# Nanobody variants against regulatory protein zeste

Target, regulatory protein zeste from Chrysomelidae: MEKRLKTHPSQWAIFLDFAEKNPQILTKKFDGVNGRKKYLELWEEITEVLNSMGYLNKSVDKWQKAVADWKSKVKPKAAELNRGVRQTGGGGPLPQLNENEMRLINILGRFVTGVQTNKELGL

Starting nanobody, numbered sequentially along the chain: QVQLQESGGGLVQAGGSLRLSCAVSGIAVSKSIMYWYRQAPGKQRELVAIIARLGVIIYADSAKGRFTISRDNTKNTVYLQMDNLKPEDTAVYYCNAGRKGVSYWGQGTQVTVSS

In silico complex, binder last:
Amino acid sequence: MEKRLKTHPSQWAIFLDFAEKNPQILTKKFDGVNGRKKYLELWEEITEVLNSMGYLNKSVDKWQKAVADWKSKVKPKAAELNRGVRQTGGGGPLPQLNENEMRLINILGRFVTGVQTNKELGL
Amino acid sequence: QVQLQESGGGLVQAGGSLRLSCAVSGIAVSKSIMYWYRQAPGKQRELVAIIARLGVIIYADSAKGRFTISRDNTKNTVYLQMDNLKPEDTAVYYCNAGRKGVSYWGQGTQVTVSS
Repeated sequence: MEKRLKTHPSQWAIFLDFAEKNPQILTKKFDGVNGRKKYLELWEEITEVLNSMGYLNKSVDKWQKAVADWKSKVKPKAAELNRGVRQTGGGGPLPQLNENEMRLINILGRFVTGVQTNKELGL
Repeated sequence: QVQLQESGGGLVQAGGSLRLSCAVSGIAVSKSIMYWYRQAPGKQRELVAIIARLGVIIYADSAKGRFTISRDNTKNTVYLQMDNLKPEDTAVYYCNAGRKGVSYWGQGTQVTVSS
């Protein structure tokens, strides 16, 4: 059975530290040529940092895809949790967000409209 | 030729403080991602702190609240201020510079924290 390579939780934690200080890396909102240049420099920087940690390495494009895929997995999980909290507590177990997933949702809620956060869920 | 030289290690009692320095020649610290790593005997080298080219500072969980990374671009030097040291901080501490996909390492400086 082949072992699947996954982004280590420490790599996500470091990425989140970076994104909290530079939210445009997640929002993709930037102004003009200087904003785009800064965005590309931030991605080059975080890629080098993540690759230096002694876990799996990826190119800039592959890290961008890994983050996009991660967002795509976490956002529905957070939405399902929100629906389950509003329903009765007699249902089956609800999905839980780990610390990194909660951090991701909180950042997205501060900088991306339409994303429900742990604040909105009361968690 | 790029050279990184760590200094400031030594023996210190638990609860004490040390300031490590990494003097760099051959490249500008302001244009590099600068890292501190440490390696305890029998363990893998682990990240301690990062100061990125654009000034973002990142700490490993073990360092948060106790360690401070900084740089002085005029002296081309990076620092690690280590406060409230614990015996588990005992390790060789390495400075590392990343620039344009190339990694440069110092020789390391020993930090020993006695209980």

All structures and changes in binding described here came from computation, not from measurement.

## 1. I58L/S103Q

In the starting binder, I58 in CDR2 rested on the target's I14 and F18, while S103 in CDR3 made no steady contact. Replacing the pair was predicted to boost binding, and this variant became the baseline. L58 kept the old contacts and added target D17, whereas Q103 only grazed target S52. Leucine may have fitted the helix surface better, but the replacements were not separated here.

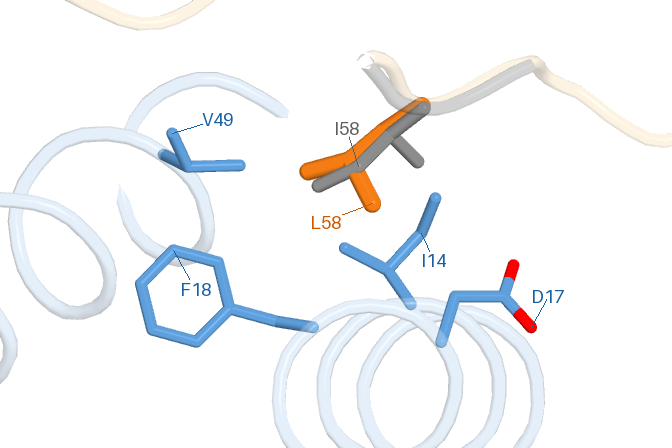
I58L beside target I14, D17, F18 and V49, with the old side chain gray, the new one orange and target residues blue. These views use one predicted model apiece and draw its polar contacts as dashes; the description keeps to bonds found in a majority of the models.

## 2. I33R

The binder's I33, in CDR1, lay against target E45, E48 and V49. With arginine there, predicted binding was about the same, so the baseline stood. R33 packed only on E48, and binder R53 lost its salt bridges to E45 and E48. Extra positive charge near this acidic helix may have offset those losses.

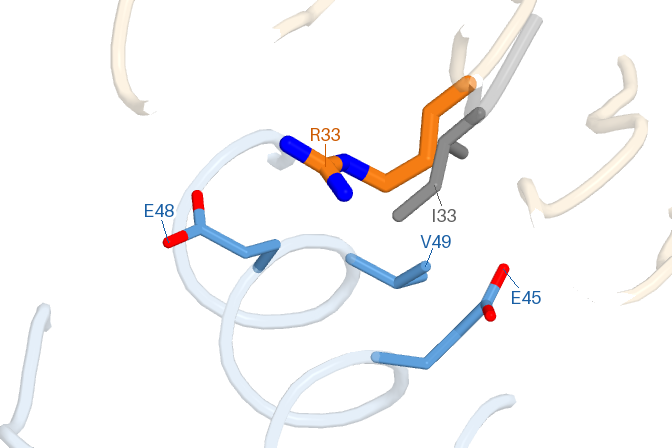
I33R with target E45, E48 and V49.

## 3. A52F

The binder's small A52, in CDR2, touched only target E45. Phenylalanine made the modelled interaction much stronger, and A52F joined the baseline. The ring reached target F18, I46 and V49 as well as E45, probably filling a hydrophobic space between the helices that alanine had left open. Nearby, binder Y35 shifted from target S52 to V49, I50 loosened its hold on V49, and Y37 lost a hydrogen bond to the S52 backbone.

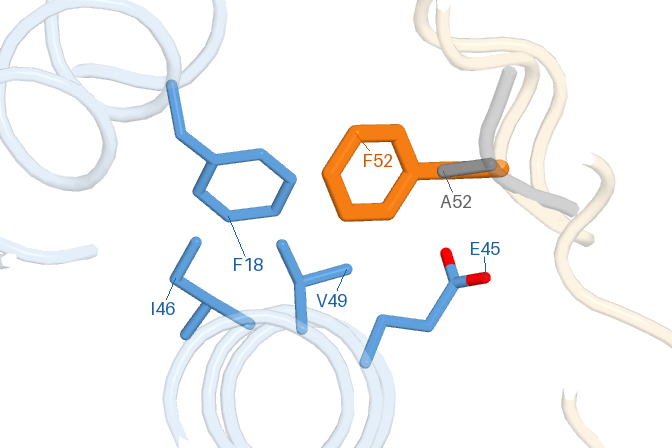
A52F among target F18, E45, I46 and V49.

## 4. L54V/L58D

Binder L54, in CDR2, packed on target E41, L42 and E45, and L58 now lay on D17, F18 and K21. Predicted binding was weaker with valine and aspartate, and neither was kept. V54 touched F18 and E45 but no longer reached E41 or L42. D58 left F18 and K21 and brought a negative charge close to D17. Lost packing, repulsion or both could have been responsible.

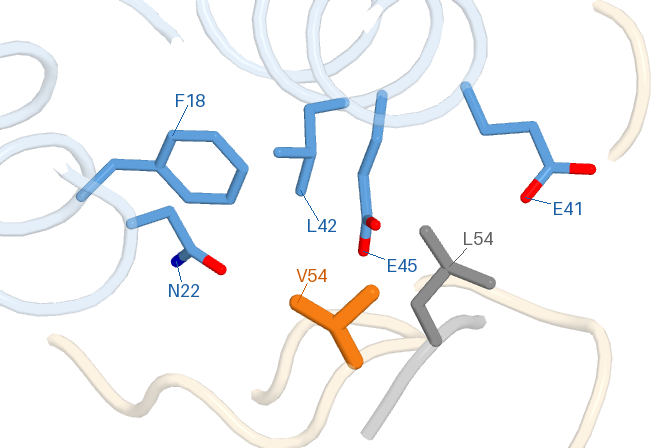
L54V with target F18, N22, E41, L42 and E45.

## 5. I57V/L58I

In the binder's CDR2, I57 hydrogen-bonded through its backbone to target K21, next to L58 on D17, F18 and K21. The modelled interaction was essentially unchanged by this pair, which was not adopted. V57 kept the bond, as a main-chain contact would allow, and I58 retained D17 and F18. Any advantage of leucine over isoleucine was not evident in this setting.

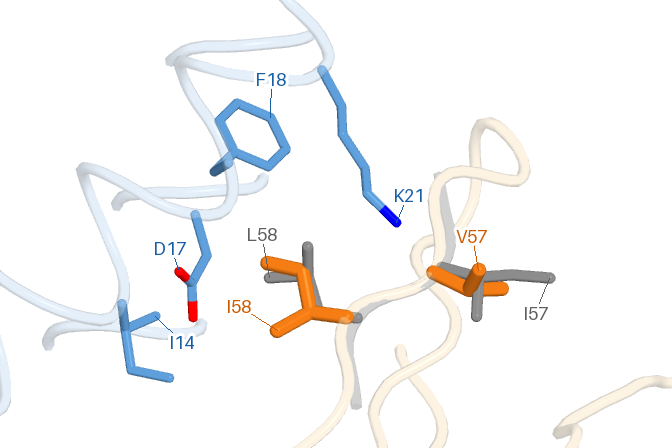
L58I and I57V beside target I14, D17, F18 and K21.

## 6. K100N

K100, in the binder's CDR3, made a backbone hydrogen bond to target E48. Asparagine left predicted binding much as it was, and the baseline kept lysine. N100 hardly touched E48, which suggested that neither the bond nor the lysine's charge contributed much.

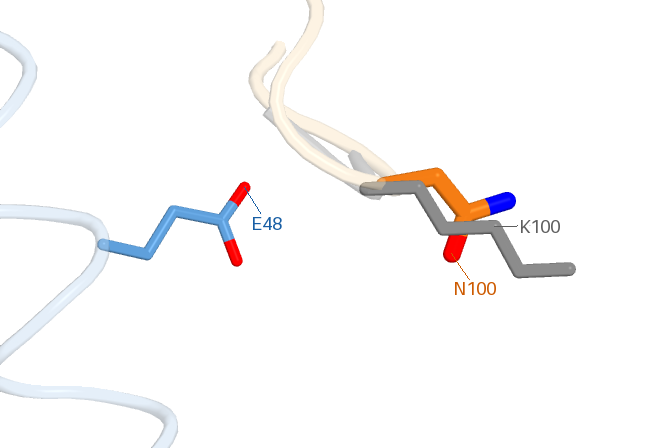
K100N near target E48.

## 7. F52L

The ring of binder F52 sat among target F18, E45, I46 and V49. Leucine was predicted to diminish binding and was set aside. L52 reached only F18 and E45, while binder L54 lost its packing on E41 and L42 and its backbone bond to E45. Binder Y35 and Y37 gained contacts with target S52, apparently without making up the difference. Leucine was hydrophobic but probably too small to fill the space.

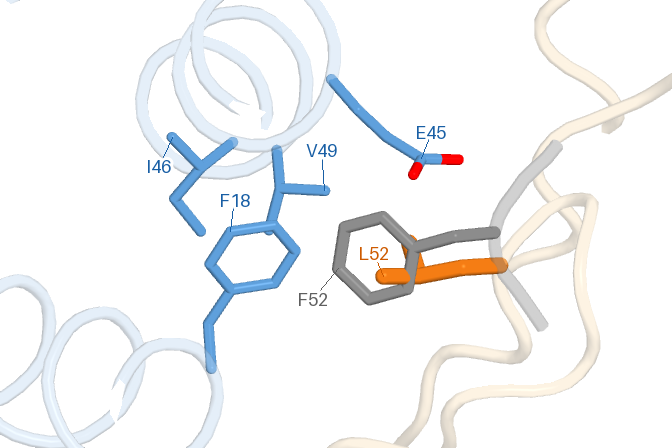
F52L with target F18, E45, I46 and V49.

## 8. F52Y

This replacement added a hydroxyl to the binder ring that touched target F18, E45, I46 and V49. The modelled interaction became much weaker, so F52 stayed. Y52 kept the other contacts but lost I46. The likely cause was a snug, nonpolar site with neither room nor a good partner for the hydroxyl.

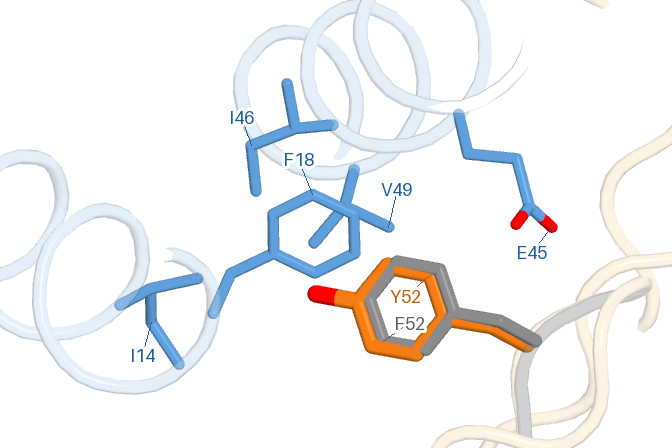
F52Y with target I14, F18, E45, I46 and V49.

## 9. F52E

Glutamate next replaced binder F52 in its site among target F18, E45, I46 and V49. Predicted binding was far weaker, and the variant was dropped. E52 missed I46 and placed its carboxylate near that of E45. As with leucine, binder L54 lost its contacts while Y35 and Y37 engaged target S52. Burying a charge beside a like charge was probably costly.

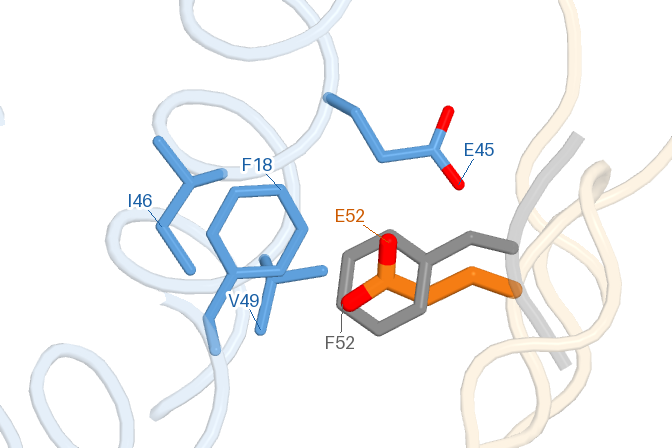
F52E with target F18, E45, I46 and V49.

## 10. R53L

Binder R53, in CDR2, formed salt bridges with target E45 and E48, and also met E45 through packing and a backbone hydrogen bond. With leucine the modelled interaction got weaker, and arginine was retained. Only the backbone bond survived. A long, positive side chain seemed to suit this acidic surface; I33R had also broken the bridges, but had removed no positive charge.

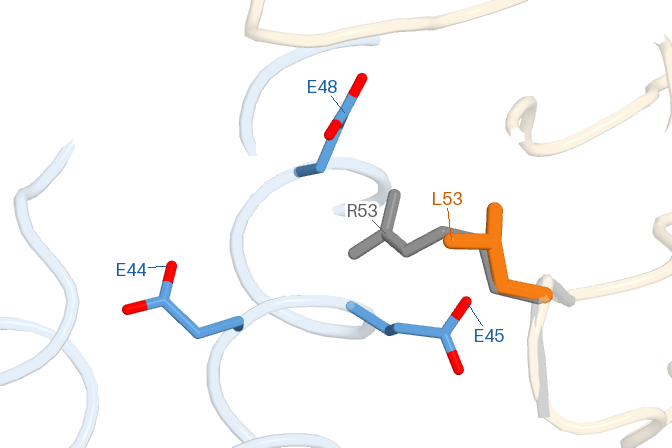
R53L facing target E44, E45 and E48.

## 11. L54F/Q103Y

Binder L54 packed on target E41, L42 and E45 and bonded to E45 through its backbone, while Q103 brushed target S52. Aromatic residues at both positions were predicted to diminish binding sharply and were not carried forward. F54 lost L42 and the backbone bond, and binder V56 came off F18. Y103 gained packing on S52 and a hydrogen bond to the E48 backbone. The bulky F54 may have displaced CDR2, though its effect was not isolated.

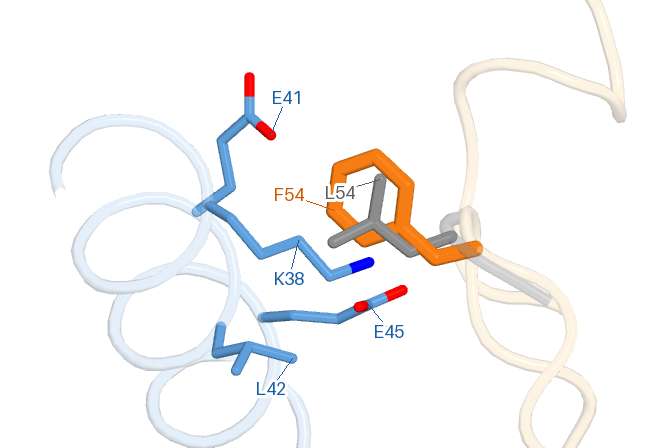
L54F with target K38, E41, L42 and E45.

## 12. I33V

Valine shortened binder I33, which packed on target E45, E48 and V49. Predicted binding was weaker, and the baseline kept isoleucine. V33 made only faint contact with those residues. Reach seemed to matter here, since the longer, tolerated arginine had still packed on E48.

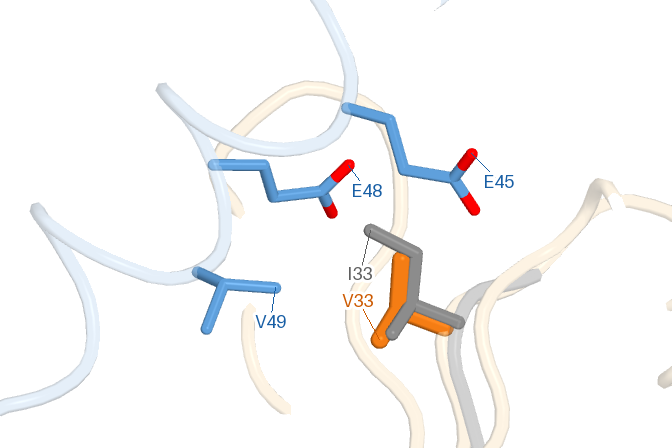
I33V with target E45, E48 and V49.

## 13. I33N/L58Y

This variant altered binder I33, on target E45, E48 and V49, together with L58, on D17, F18 and K21. The modelled interaction got far weaker, and both replacements were discarded. N33 held only V49, Y58 touched only I14, and binder L54 slipped off E41 and L42. Such scattered losses suggested a shifted pose, which could not be assigned to either replacement alone.

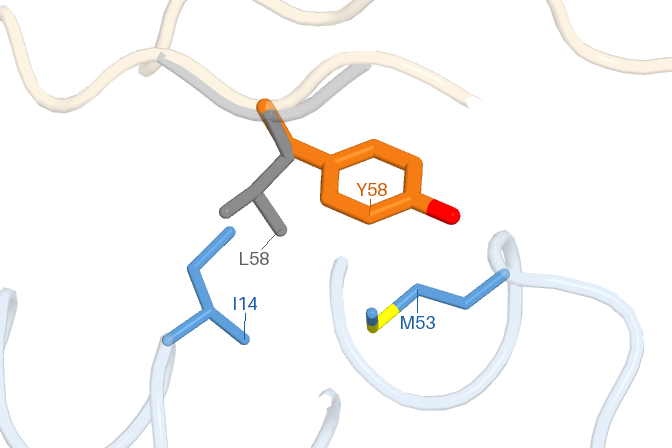
L58Y with target I14 and M53, the old binder being laid onto the new pose.

## 14. V56T

Binder V56, in CDR2, packed on target F18 and K21. Threonine was predicted to boost binding and entered the baseline. T56 preserved that packing and added a hydrogen bond to N22, a loop residue of the target, while binder R53 exchanged its E45 salt bridge for one with E41. Threonine has nearly the shape of valine, so it probably gained a polar partner without disturbing the fit.

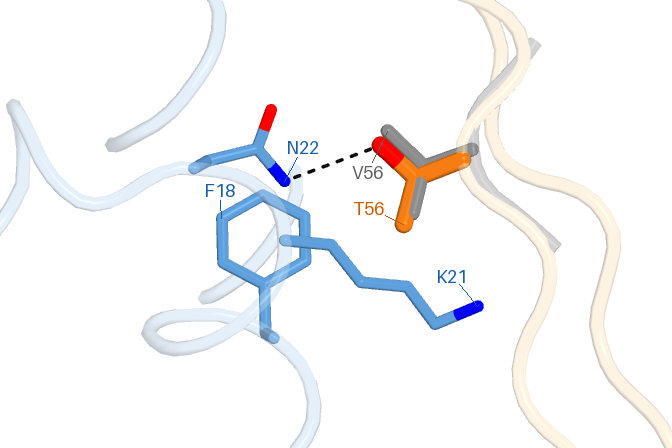
V56T beside target F18, K21 and N22.

## 15. Y35H

In the new baseline, Y35 of the binder's CDR1 packed on target V49 and hydrogen-bonded to target S52. Histidine made no appreciable difference to predicted binding and was not taken up. H35 lost the bond and only skimmed V49, so these contacts appeared dispensable.

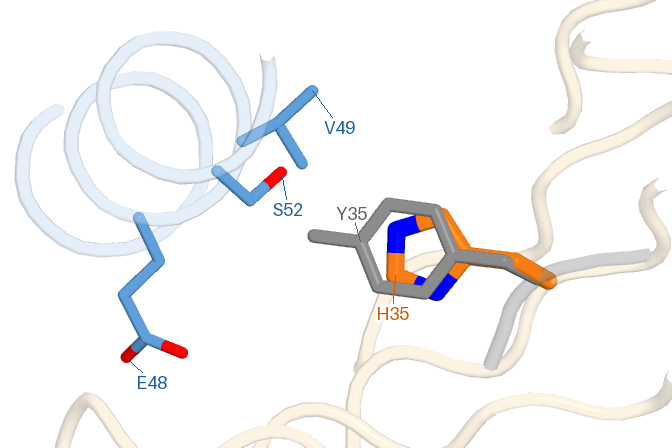
Y35H near target E48, V49 and S52.

## 16. F52H/I57Y

Binder F52 lay among target F18, E45, I46 and V49, and the I57 backbone bonded to K21. Predicted binding was much weaker with histidine and tyrosine, leaving the baseline in place. The variant had no reliable pose from which to read contacts. A polar ring at binder position 52 would fit the earlier losses there, but Y57 may also have contributed.

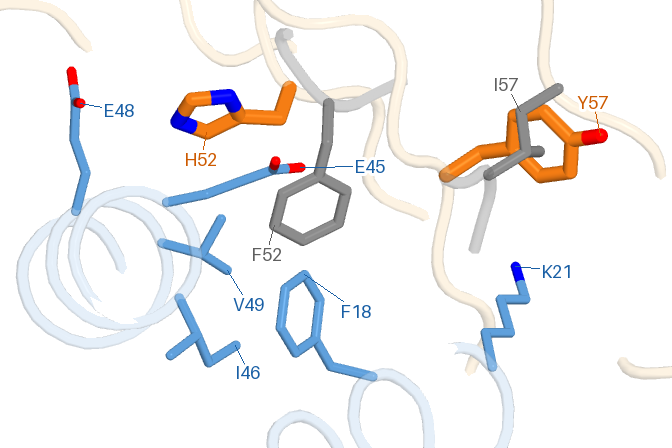
F52H and I57Y with target F18, K21, E45, I46, E48 and V49.

## 17. I50V

I50, in the binder's CDR2, had only marginal contact with target V49. Valine was predicted to diminish binding, so I50 remained. V50 touched V49 just as lightly, while binder R53 lost its E41 salt bridge and Y35 and Y37 made new contacts with target S52. The direct contacts did not explain the result; isoleucine may have helped support the loop.

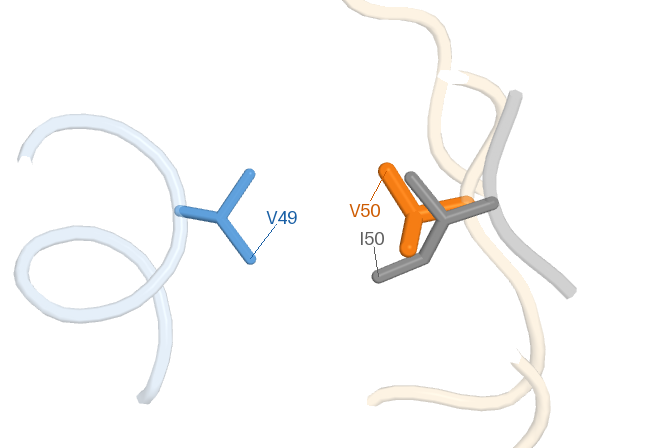
I50V beside target V49.

## 18. Y35D/R53N

Binder Y35 met target V49 and S52, while R53 bridged to E41 and E48 and packed on E45. The double replacement made the modelled interaction much weaker and was rejected. D35 scarcely touched S52, and N53 kept only the backbone bond to E45. Losing arginine had been costly before, and aspartate added negative charge near an acidic helix, but their shares were unknown.

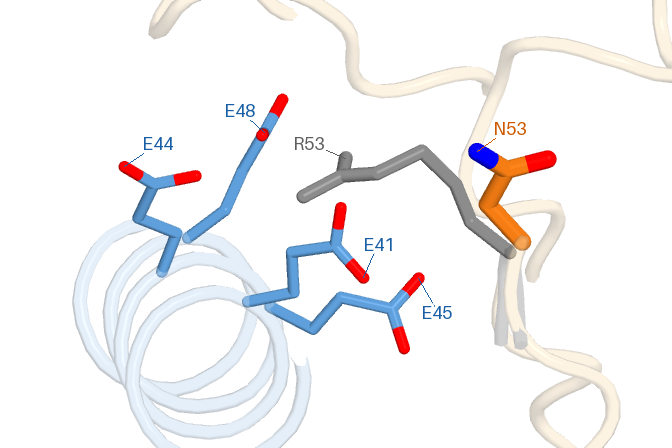
R53N facing target E41, E44, E45 and E48.

## 19. Q103S

This replacement restored the starting serine in place of binder Q103, which grazed target S52. Predicted binding was practically unchanged, and the baseline kept glutamine. S103 again had no steady contact. That pointed to I58L as the likelier source of the first gain, although the neutral I57V/L58I variant left this in doubt.

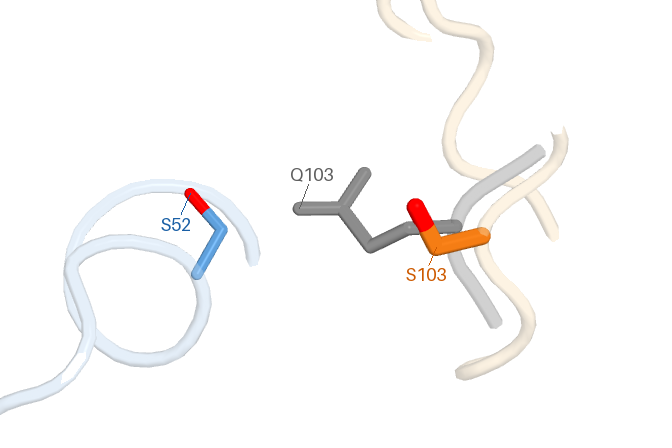
Q103S near target S52.

## What the predictions favor on this target

The best design carried A52F/V56T/I58L/S103Q. Its modelled interface was confident, and its predicted binding was far stronger than that of the starting nanobody.

Final sequence: QVQLQESGGGLVQAGGSLRLSCAVSGIAVSKSIMYWYRQAPGKQRELVAIIFRLGTILYADSAKGRFTISRDNTKNTVYLQMDNLKPEDTAVYYCNAGRKGVQYWGQGTQVTVSS

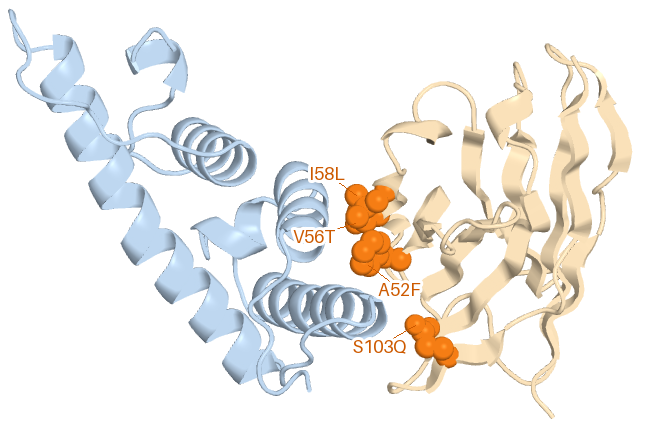
The final complex, with the target pale blue, the binder pale orange and side chains that differ from the start as orange spheres.

CDR2 carried most of the interface. Above all, the predictions favored phenylalanine at binder position 52, against target F18, E45, I46 and V49. Around it they favored arginine at 53 for the glutamates E41, E45 and E48, and threonine at 56 to pack on F18 and K21 while bonding to N22. Isoleucine outperformed valine at binder positions 33 and 50. Leucine at 54 and an aliphatic residue at 58 also looked suitable, though that evidence came from paired replacements. Binder positions 35, 57, 100 and 103 tolerated the modest changes tried.

The predictions argued against a smaller, polar or charged residue at binder position 52, even tyrosine, and against removing the positive charge at 53. Less certainly, they disfavored aromatic bulk at 54 or 58 and new acidic side chains facing the target's D17 or its glutamate-rich helix.